# Substitutions in a minibinder against an Oceanospirillaceae ATPase

The target is an ATPase from Oceanospirillaceae, or possibly one domain of it: MSYATVKEVLDYSQKLHHQTAIMFEQLRDKTQRERVDMVMKMLAAHEEHQAATTAAIRDDTSTEVLSEWHQLQVQQLGDIVDDCRNCHDDLSADELTDLALKINDYLIALYEQLAAEASSSRSRELFKELSSMEKVQKVQAVRAALSANDW

Starting minibinder: SEEEARALGKSTMSDPLLQSKVDAVEDIVLDYAALVAQGEDAAGELGVSKEELLQMVAELRRIVRRSNASPATIARRLATLDRAEKILNRIN

Predicted complex (target, then binder):
């Protein structure tokens, strides 16, 4: 078990989305299929938007809330992203999309745990908002992945 | 044979990723239904309408039917999508 501040959780979430955006952009250089390239571009933009929005929320959150400590029940998904970034050039667009969905699921579960543990209504509402944002992104990622499928 | 190895490798990579998408759509439908049951604005909270979810289920059904998965796996995935559709259709 480890402890993190709310600020550290949001910094981590931003990093995950930013790194995923970079990975989608890098994969575009390797695909020959125009439809896959367009979906990867769209998914990269969604991930970067999510990273930016998470940062904006962090910047708008009071120091009091950002300094709150929470006990994390982690498998570190960030380690998974770092391991995959150090993986060779083997990730396909479908595999990277699946990783993005796993990151969404991880963050949703984390934010819902933090909302349930929150000691104040401000913190609870913050984590519920963050969870909802991750769910919206998950829907967008699935919709994009379905549009890239071979027909 | 080389053809068999390609087919197995292709099917293996394709099959887990398709399962992941089936699972994700089911989760989204269950989240939508839970929000509706709680009296929340499910479409606003998830950024997707009931009609759009039905379209996603239909698209995924077409993909599953054309997949290289075993007939038993195809039937199981179609049953999951049928349940998701039934849940959506019961929402007012």
């Amino acid at each position: 078990m480890s402890y993190a501040t709310v600020k550290e959780v949001l910094d981590y979430s931003q990093k995950l989305h930013h790194q995923t955006a970079i990975m989608f952009e890098q994969l575009r250089d390797k695909t020959q299929r125009e439809r896959v390239d367009m979906v990867m571009k769209m998914l990269a933009a969604h991930e970067e938007h999510q990273a930016a929005t998470t940062a904006a929320i962090r910047d708008d959150t009071s120091t009091e809330v950002l300094s709150e400590w929470h006990q994390l029940q982690v498998q570190q998904l960030g380690d998974i992203v770092d391991d995959c970034r150090n993986c060779h050039d083997d990730l396909s667009a479908d595999e990277l999309t699946d990783l993005a969905l796993k990151i969404n699921d991880y963050l949703i579960a984390l934010y819902e745990q933090l909302a349930a543990e929150a000691s104040s209504s401000r913190s609870r509402e913050l984590f519920k908002e963050l969870s909802s944002m991750e769910k919206v992104q998950k829907v967008q990622a699935v919709r994009a992945a379905l549009s890239a499928n071979d027909w | 044979s080389e053809e068999e190895a390609r087919a197995l490798g292709k099917s293996t990579m394709s099959d887990p990723l398709l399962q992941s998408k089936v699972d994700a759509v089911e989760d989204i439908v269950l989240d939508y239904a839970a929000l509706v049951a709680q009296g929340e604005d499910a479409a606003g909270e998830l950024g997707v309408s009931k009609e759009e979810l039905l379209q996603m289920v239909a698209e995924l059904r077409r993909i599953v039917r054309r997949s290289n998965a075993s007939p038993a796996t195809i039937a199981r995935r179609l049953a999951t999508l049928d349940r998701a559709e039934k849940i959506l259709n019961r929402i007012n």

All structures here are computed, and every outcome reflects a predicted interface, not a measured affinity.

## 1. Ala72Glu

Changing binder alanine 72 to glutamate leaves predicted binding about the same. Neither side chain makes a lasting target contact from this spot in helix 5. The starting design remains the parent, the design each mutant is made from until one outranks it.

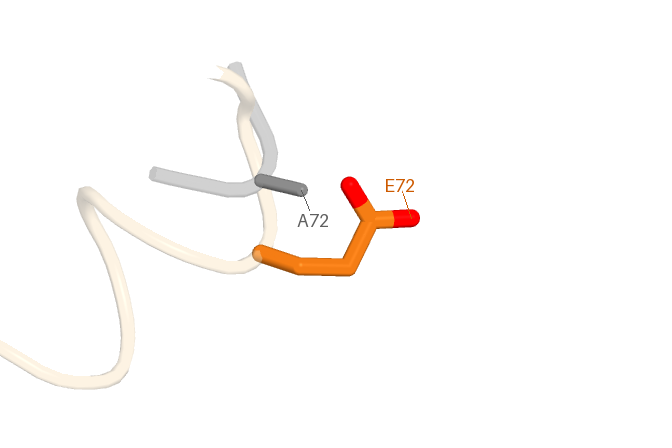
Alanine 72 to glutamate, with the old side chain gray and the new one orange; target residues, otherwise blue, are too distant to appear. Throughout, dashed lines are the polar contacts of just the one model drawn; the text goes by what most predictions agree on, which may be fewer bonds.

## 2. Glu45Ala

The mutant taking glutamate 45 to alanine ranks level with the parent. This helix 3 residue loses its side-chain hydrogen bond to target Ser132 but keeps its backbone bond, while binder Glu59 settles against target Leu146. The side-chain bond appears dispensable.

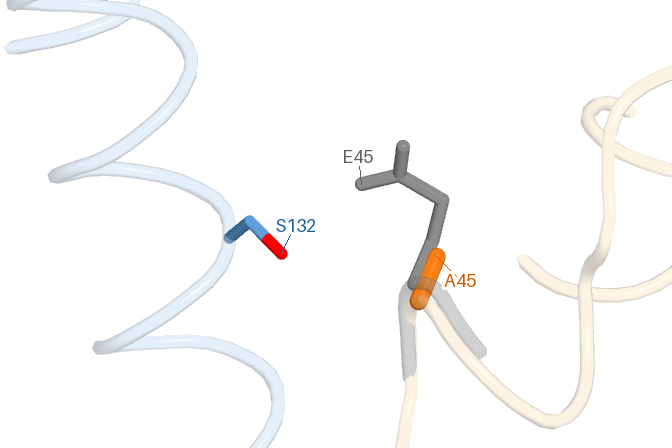
Glutamate 45 to alanine, beside target Ser132.

## 3. Ala24Leu

Switching alanine 24 to leucine gives a far poorer predicted binder. The alanine, in helix 2, just grazes target Leu101, Lys138 and Val142, and the mutant cannot be placed reliably on the target. Probably there is room for a methyl group here and little more.

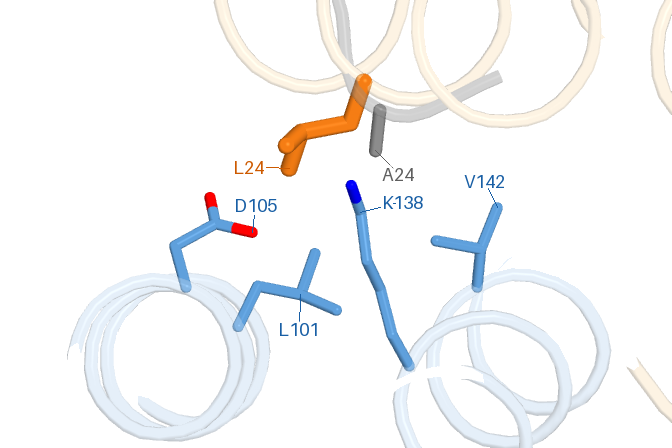
Alanine 24 to leucine, with target Leu101, Asp105, Lys138 and Val142.

## 4. Leu46Gly

Changing leucine 46 to glycine is predicted to diminish binding sharply. The leucine, in helix 3, rests against target Lys135, whose long hydrocarbon stem can support nonpolar packing, whereas glycine only brushes target Val136. Binder Glu45 also loses its backbone hydrogen bond to target Ser132, and new packing between binder Met56 and target Arg143 evidently fails to compensate.

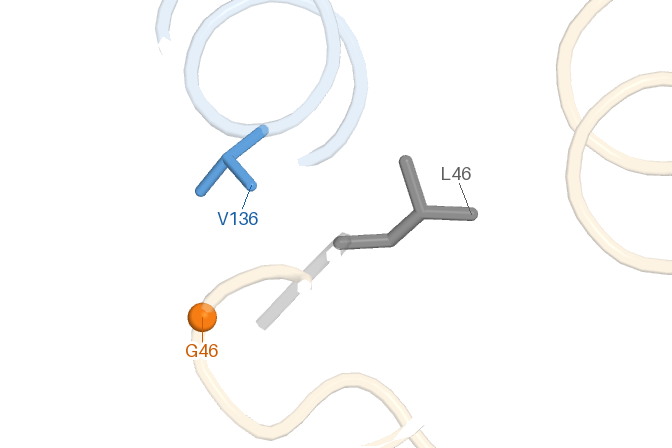
Leucine 46 to glycine near target Val136, with the old binder laid onto the new pose.

## 5. Leu46Ile

The substitution of leucine 46 to isoleucine also ranks far worse. Packing against target Lys135 gives way to glancing contact with target Lys135, Val136 and Val139, although binder Met56 again reaches target Arg143. Isoleucine is similarly hydrophobic but branches nearer the backbone, so both mutants suggest that this pose depends on leucine's shape and reach.

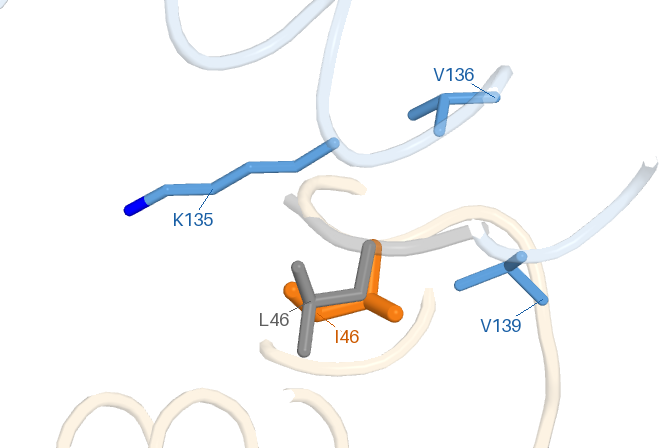
Leucine 46 to isoleucine, with target Lys135, Val136 and Val139.

## 6. Ile63Val

Taking isoleucine 63 to valine makes a poorer predicted binder. From helix 4, isoleucine lies against target loop residues Asn149 and Trp151, while the shorter valine keeps no consistent contact. Losing that packing with nothing in its place probably explains the decline.

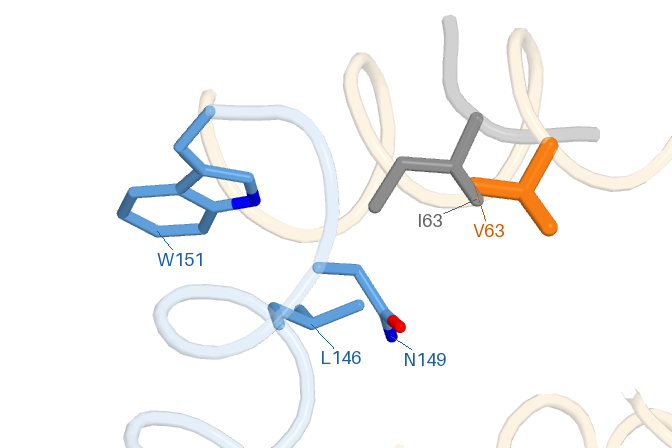
Isoleucine 63 to valine, with target Leu146, Asn149 and Trp151.

## 7. Met56Trp

Changing methionine 56 to tryptophan is predicted to boost binding. Methionine, in helix 4, contacts target Val142 and Leu146. The broad indole ring keeps these and adds Val139 and Arg143, plausibly covering this largely nonpolar face of the target helix more fully.

The pose shifts too. The backbone of binder Gly47 gains a hydrogen bond to target Arg143, binder Glu45 loses its bonds to target Ser132, and binder Leu46 no longer packs against target Lys135. This mutant becomes the parent.

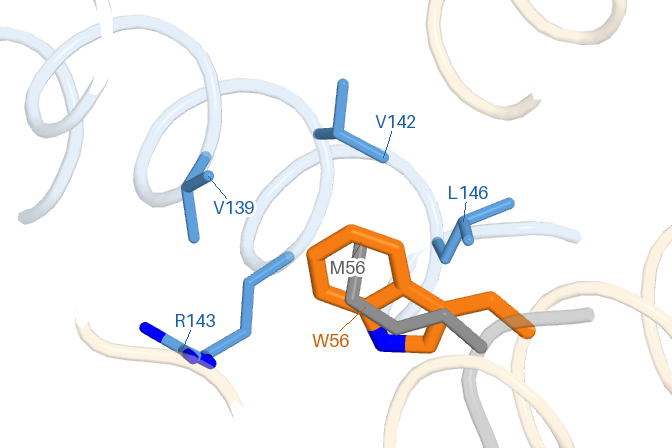
Methionine 56 to tryptophan, with target Val139, Val142, Arg143 and Leu146.

## 8. Thr12Pro

Turning threonine 12 to proline has little effect on the ranking. The threonine sits in a binder loop and only skims target Asp150 and Trp151, so proline's lack of stable contact seems to cost little.

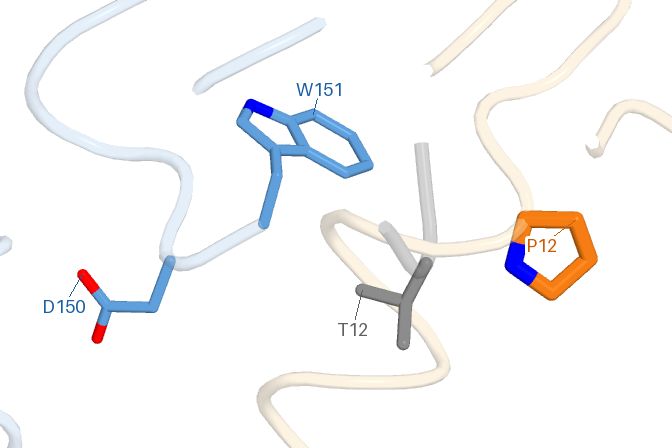
Threonine 12 to proline, near target Asp150 and Trp151.

## 9. Lys21Leu

The substitution of lysine 21 to leucine yields a better predicted binder. Lysine, in helix 2, leans on target Ala145, while leucine engages both Ala145 and Val142. An uncharged, hydrophobic side chain likely suits this nonpolar patch better.

The binder also repositions. Its Ser14 gains packing and a backbone hydrogen bond with target Asp94, its Leu17 trades target Glu95 for Thr97, and its Ile28 gives up packing against target Val142. The new parent carries Leu21 and Trp56.

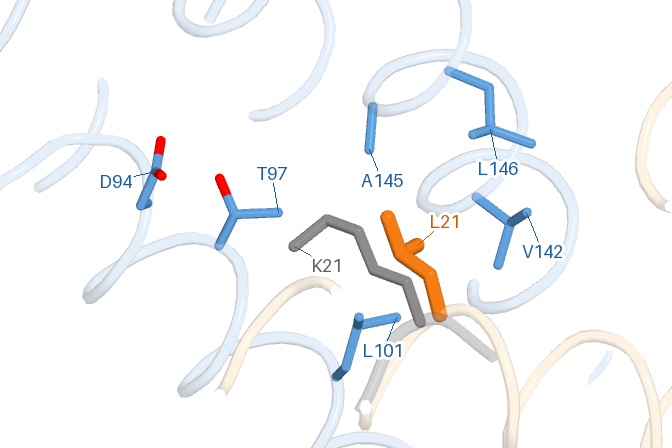
Lysine 21 to leucine, with target residues including Leu101, Val142, Ala145 and Leu146.

## 10. Glu52Ala

Changing glutamate 52 to alanine leaves the ranking essentially unchanged. Helix 4 loses a salt bridge to target Arg143, and alanine forms no regular contact, while binder Ser14 adds a hydrogen bond to target Asp94. Either the bridge contributes little or the new bond offsets it.

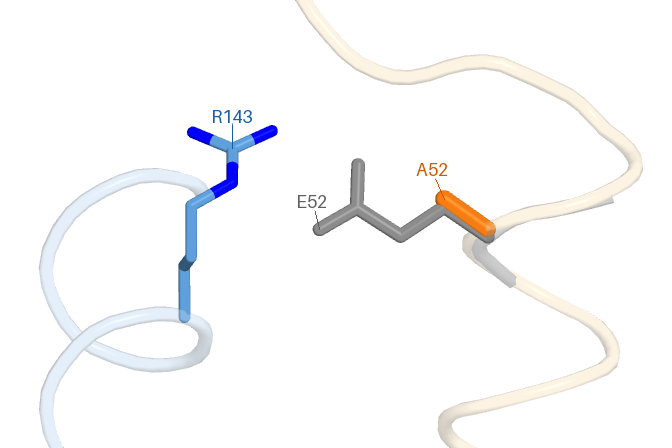
Glutamate 52 to alanine, beside target Arg143.

## 11. Thr12Arg

The mutant taking threonine 12 to arginine is a comparable predicted binder. In this parent, the loop threonine lightly touches target Asp94, Asp150 and Trp151. Arginine merely grazes Asp94 and forms no salt bridge, despite the acidic neighbors.

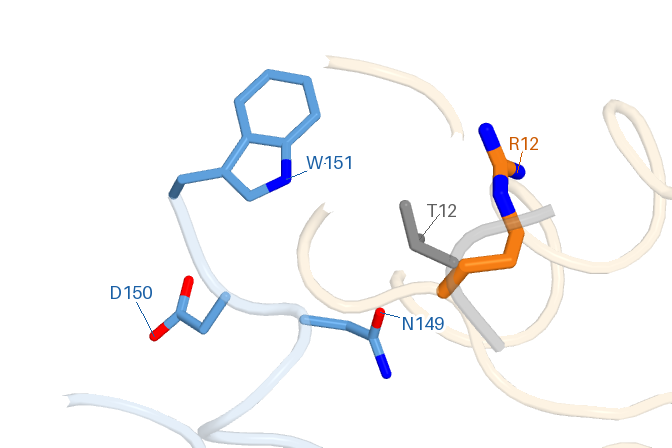
Threonine 12 to arginine, with target Asn149, Asp150 and Trp151.

## 12. Glu59Lys

Switching glutamate 59 to lysine scarcely alters predicted binding. The glutamate, in helix 4, only brushes target Asn149. Lysine hydrogen bonds to that residue and to the backbone of target Leu146, against which it also packs. The contacts do not explain why no gain follows.

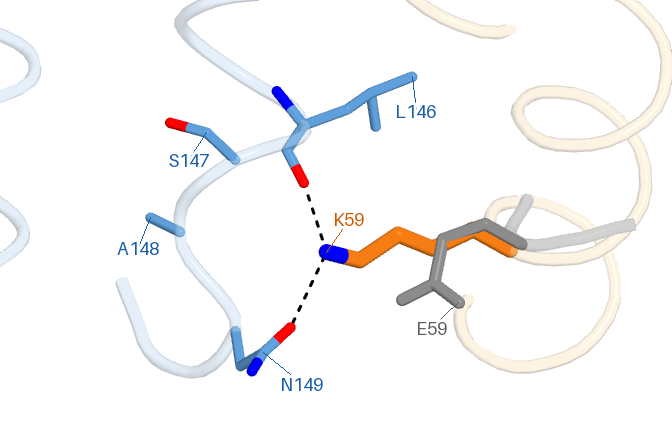
Glutamate 59 to lysine, with target Leu146, Ser147, Ala148 and Asn149.

## 13. Thr12Tyr

Changing threonine 12 to tyrosine produces a mutant on a par with the parent. The threonine's faint contacts fade, and binder Met13 stops packing against target Trp151. With proline, arginine and tyrosine all tolerated, this loop position looks peripheral.

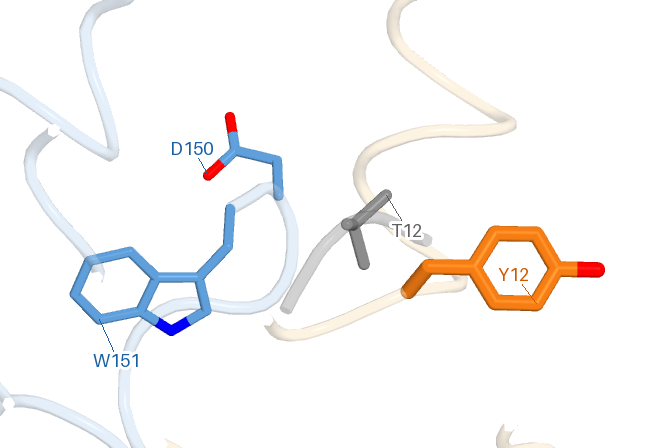
Threonine 12 to tyrosine, near target Asp150 and Trp151.

## 14. Leu60Phe

Taking leucine 60 to phenylalanine is predicted neither to boost nor to diminish binding appreciably. The ring, on helix 4, keeps leucine's contact with target Leu146 and extends to Val142. Binder Met13 loses its packing with target Trp151, which may cancel any benefit.

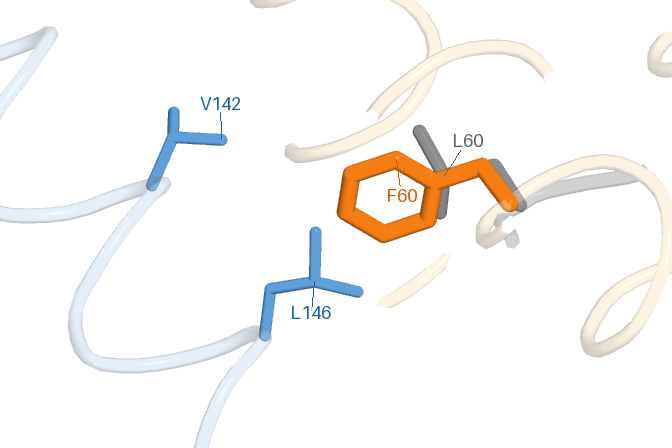
Leucine 60 to phenylalanine, with target Val142 and Leu146.

## 15. Gly47His

The substitution of glycine 47 to histidine ranks alongside the parent. This loop residue retains its backbone hydrogen bond to target Arg143 and now rests against target Val136, while binder Ser14 adds a hydrogen bond to target Asp94. Why these additions bring no advantage is unclear.

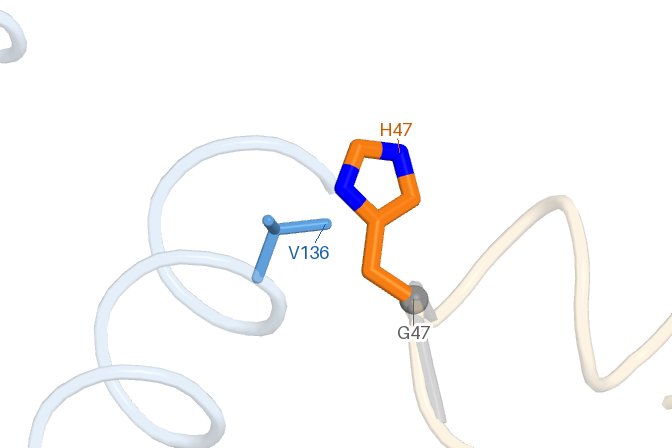
Glycine 47 to histidine, beside target Val136.

## 16. Ile28Val

Changing isoleucine 28 to valine gives a similar predicted binder. Both side chains reach from helix 2 to target Val139, so isoleucine's extra carbon seems unnecessary.

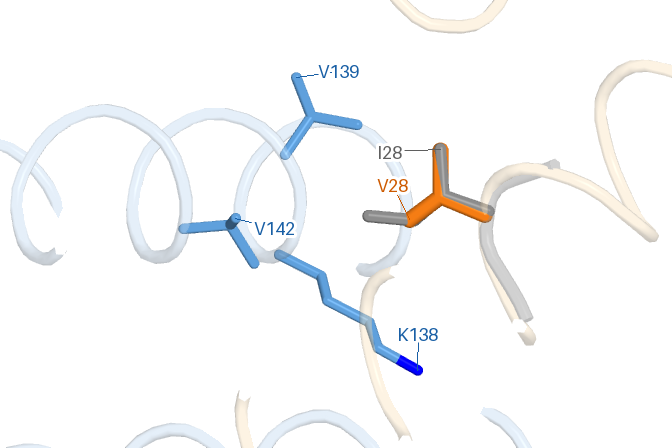
Isoleucine 28 to valine, with target Lys138, Val139 and Val142.

## 17. Ile63Gly

Converting isoleucine 63 to glycine leaves predicted binding roughly where it is. In this parent, isoleucine only skims target Leu146, and glycine just grazes target Trp151. Binder Leu17 loses its packing with that tryptophan, but binder Glu59 packs against it, binder Arg66 hydrogen bonds to its backbone, and binder Met13 meets target Asn149.

The contrast with valine probably reflects the different parent: Ile63 now has little contact to lose, and other residues may compensate.

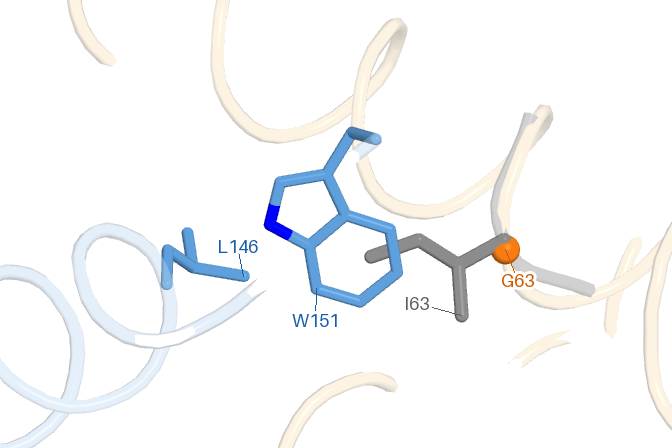
Isoleucine 63 to glycine, with target Leu146 and Trp151.

## The final design and what the target favors

The best design carries methionine 56 to tryptophan and lysine 21 to leucine, with no other substitution retained. It ranks far better than the start, and its interface is predicted with confidence.

Final sequence: SEEEARALGKSTMSDPLLQSLVDAVEDIVLDYAALVAQGEDAAGELGVSKEELLQWVAELRRIVRRSNASPATIARRLATLDRAEKILNRIN

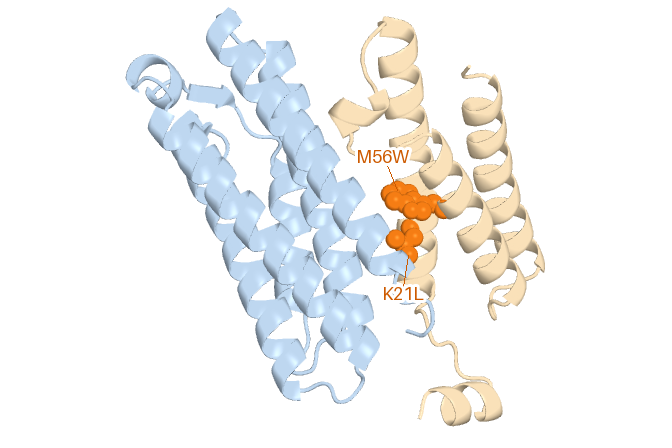
The final complex, with the target pale blue, the binder pale orange and the side chains that differ from the start as orange spheres.

The predictions favor hydrophobic coverage of the target helix bearing Val139, Val142, Ala145 and Leu146. On the binder, that means a large aromatic at position 56 and a nonpolar side chain such as leucine at 21, supported by Val48, isoleucine or valine at 28, and leucine or phenylalanine at 60. Binder Leu17 extends the modelled interface to target Asp94, Thr97, Asp98 and Trp151.

Polar contacts surround this core, including salt bridges from binder Arg6, Asp27 and Asp31 to target Asp150, Lys138 and Lys135, respectively. These are untested, but removing polar side-chain contacts at binder position 45 or 52, or adding them at 59, makes little predicted difference.

The predictions favor keeping binder position 24 small. In the starting pose they also argue against glycine or isoleucine at 46 and valine at 63. The contacts at both positions change as the binder shifts, so such preferences need rechecking in each new pose.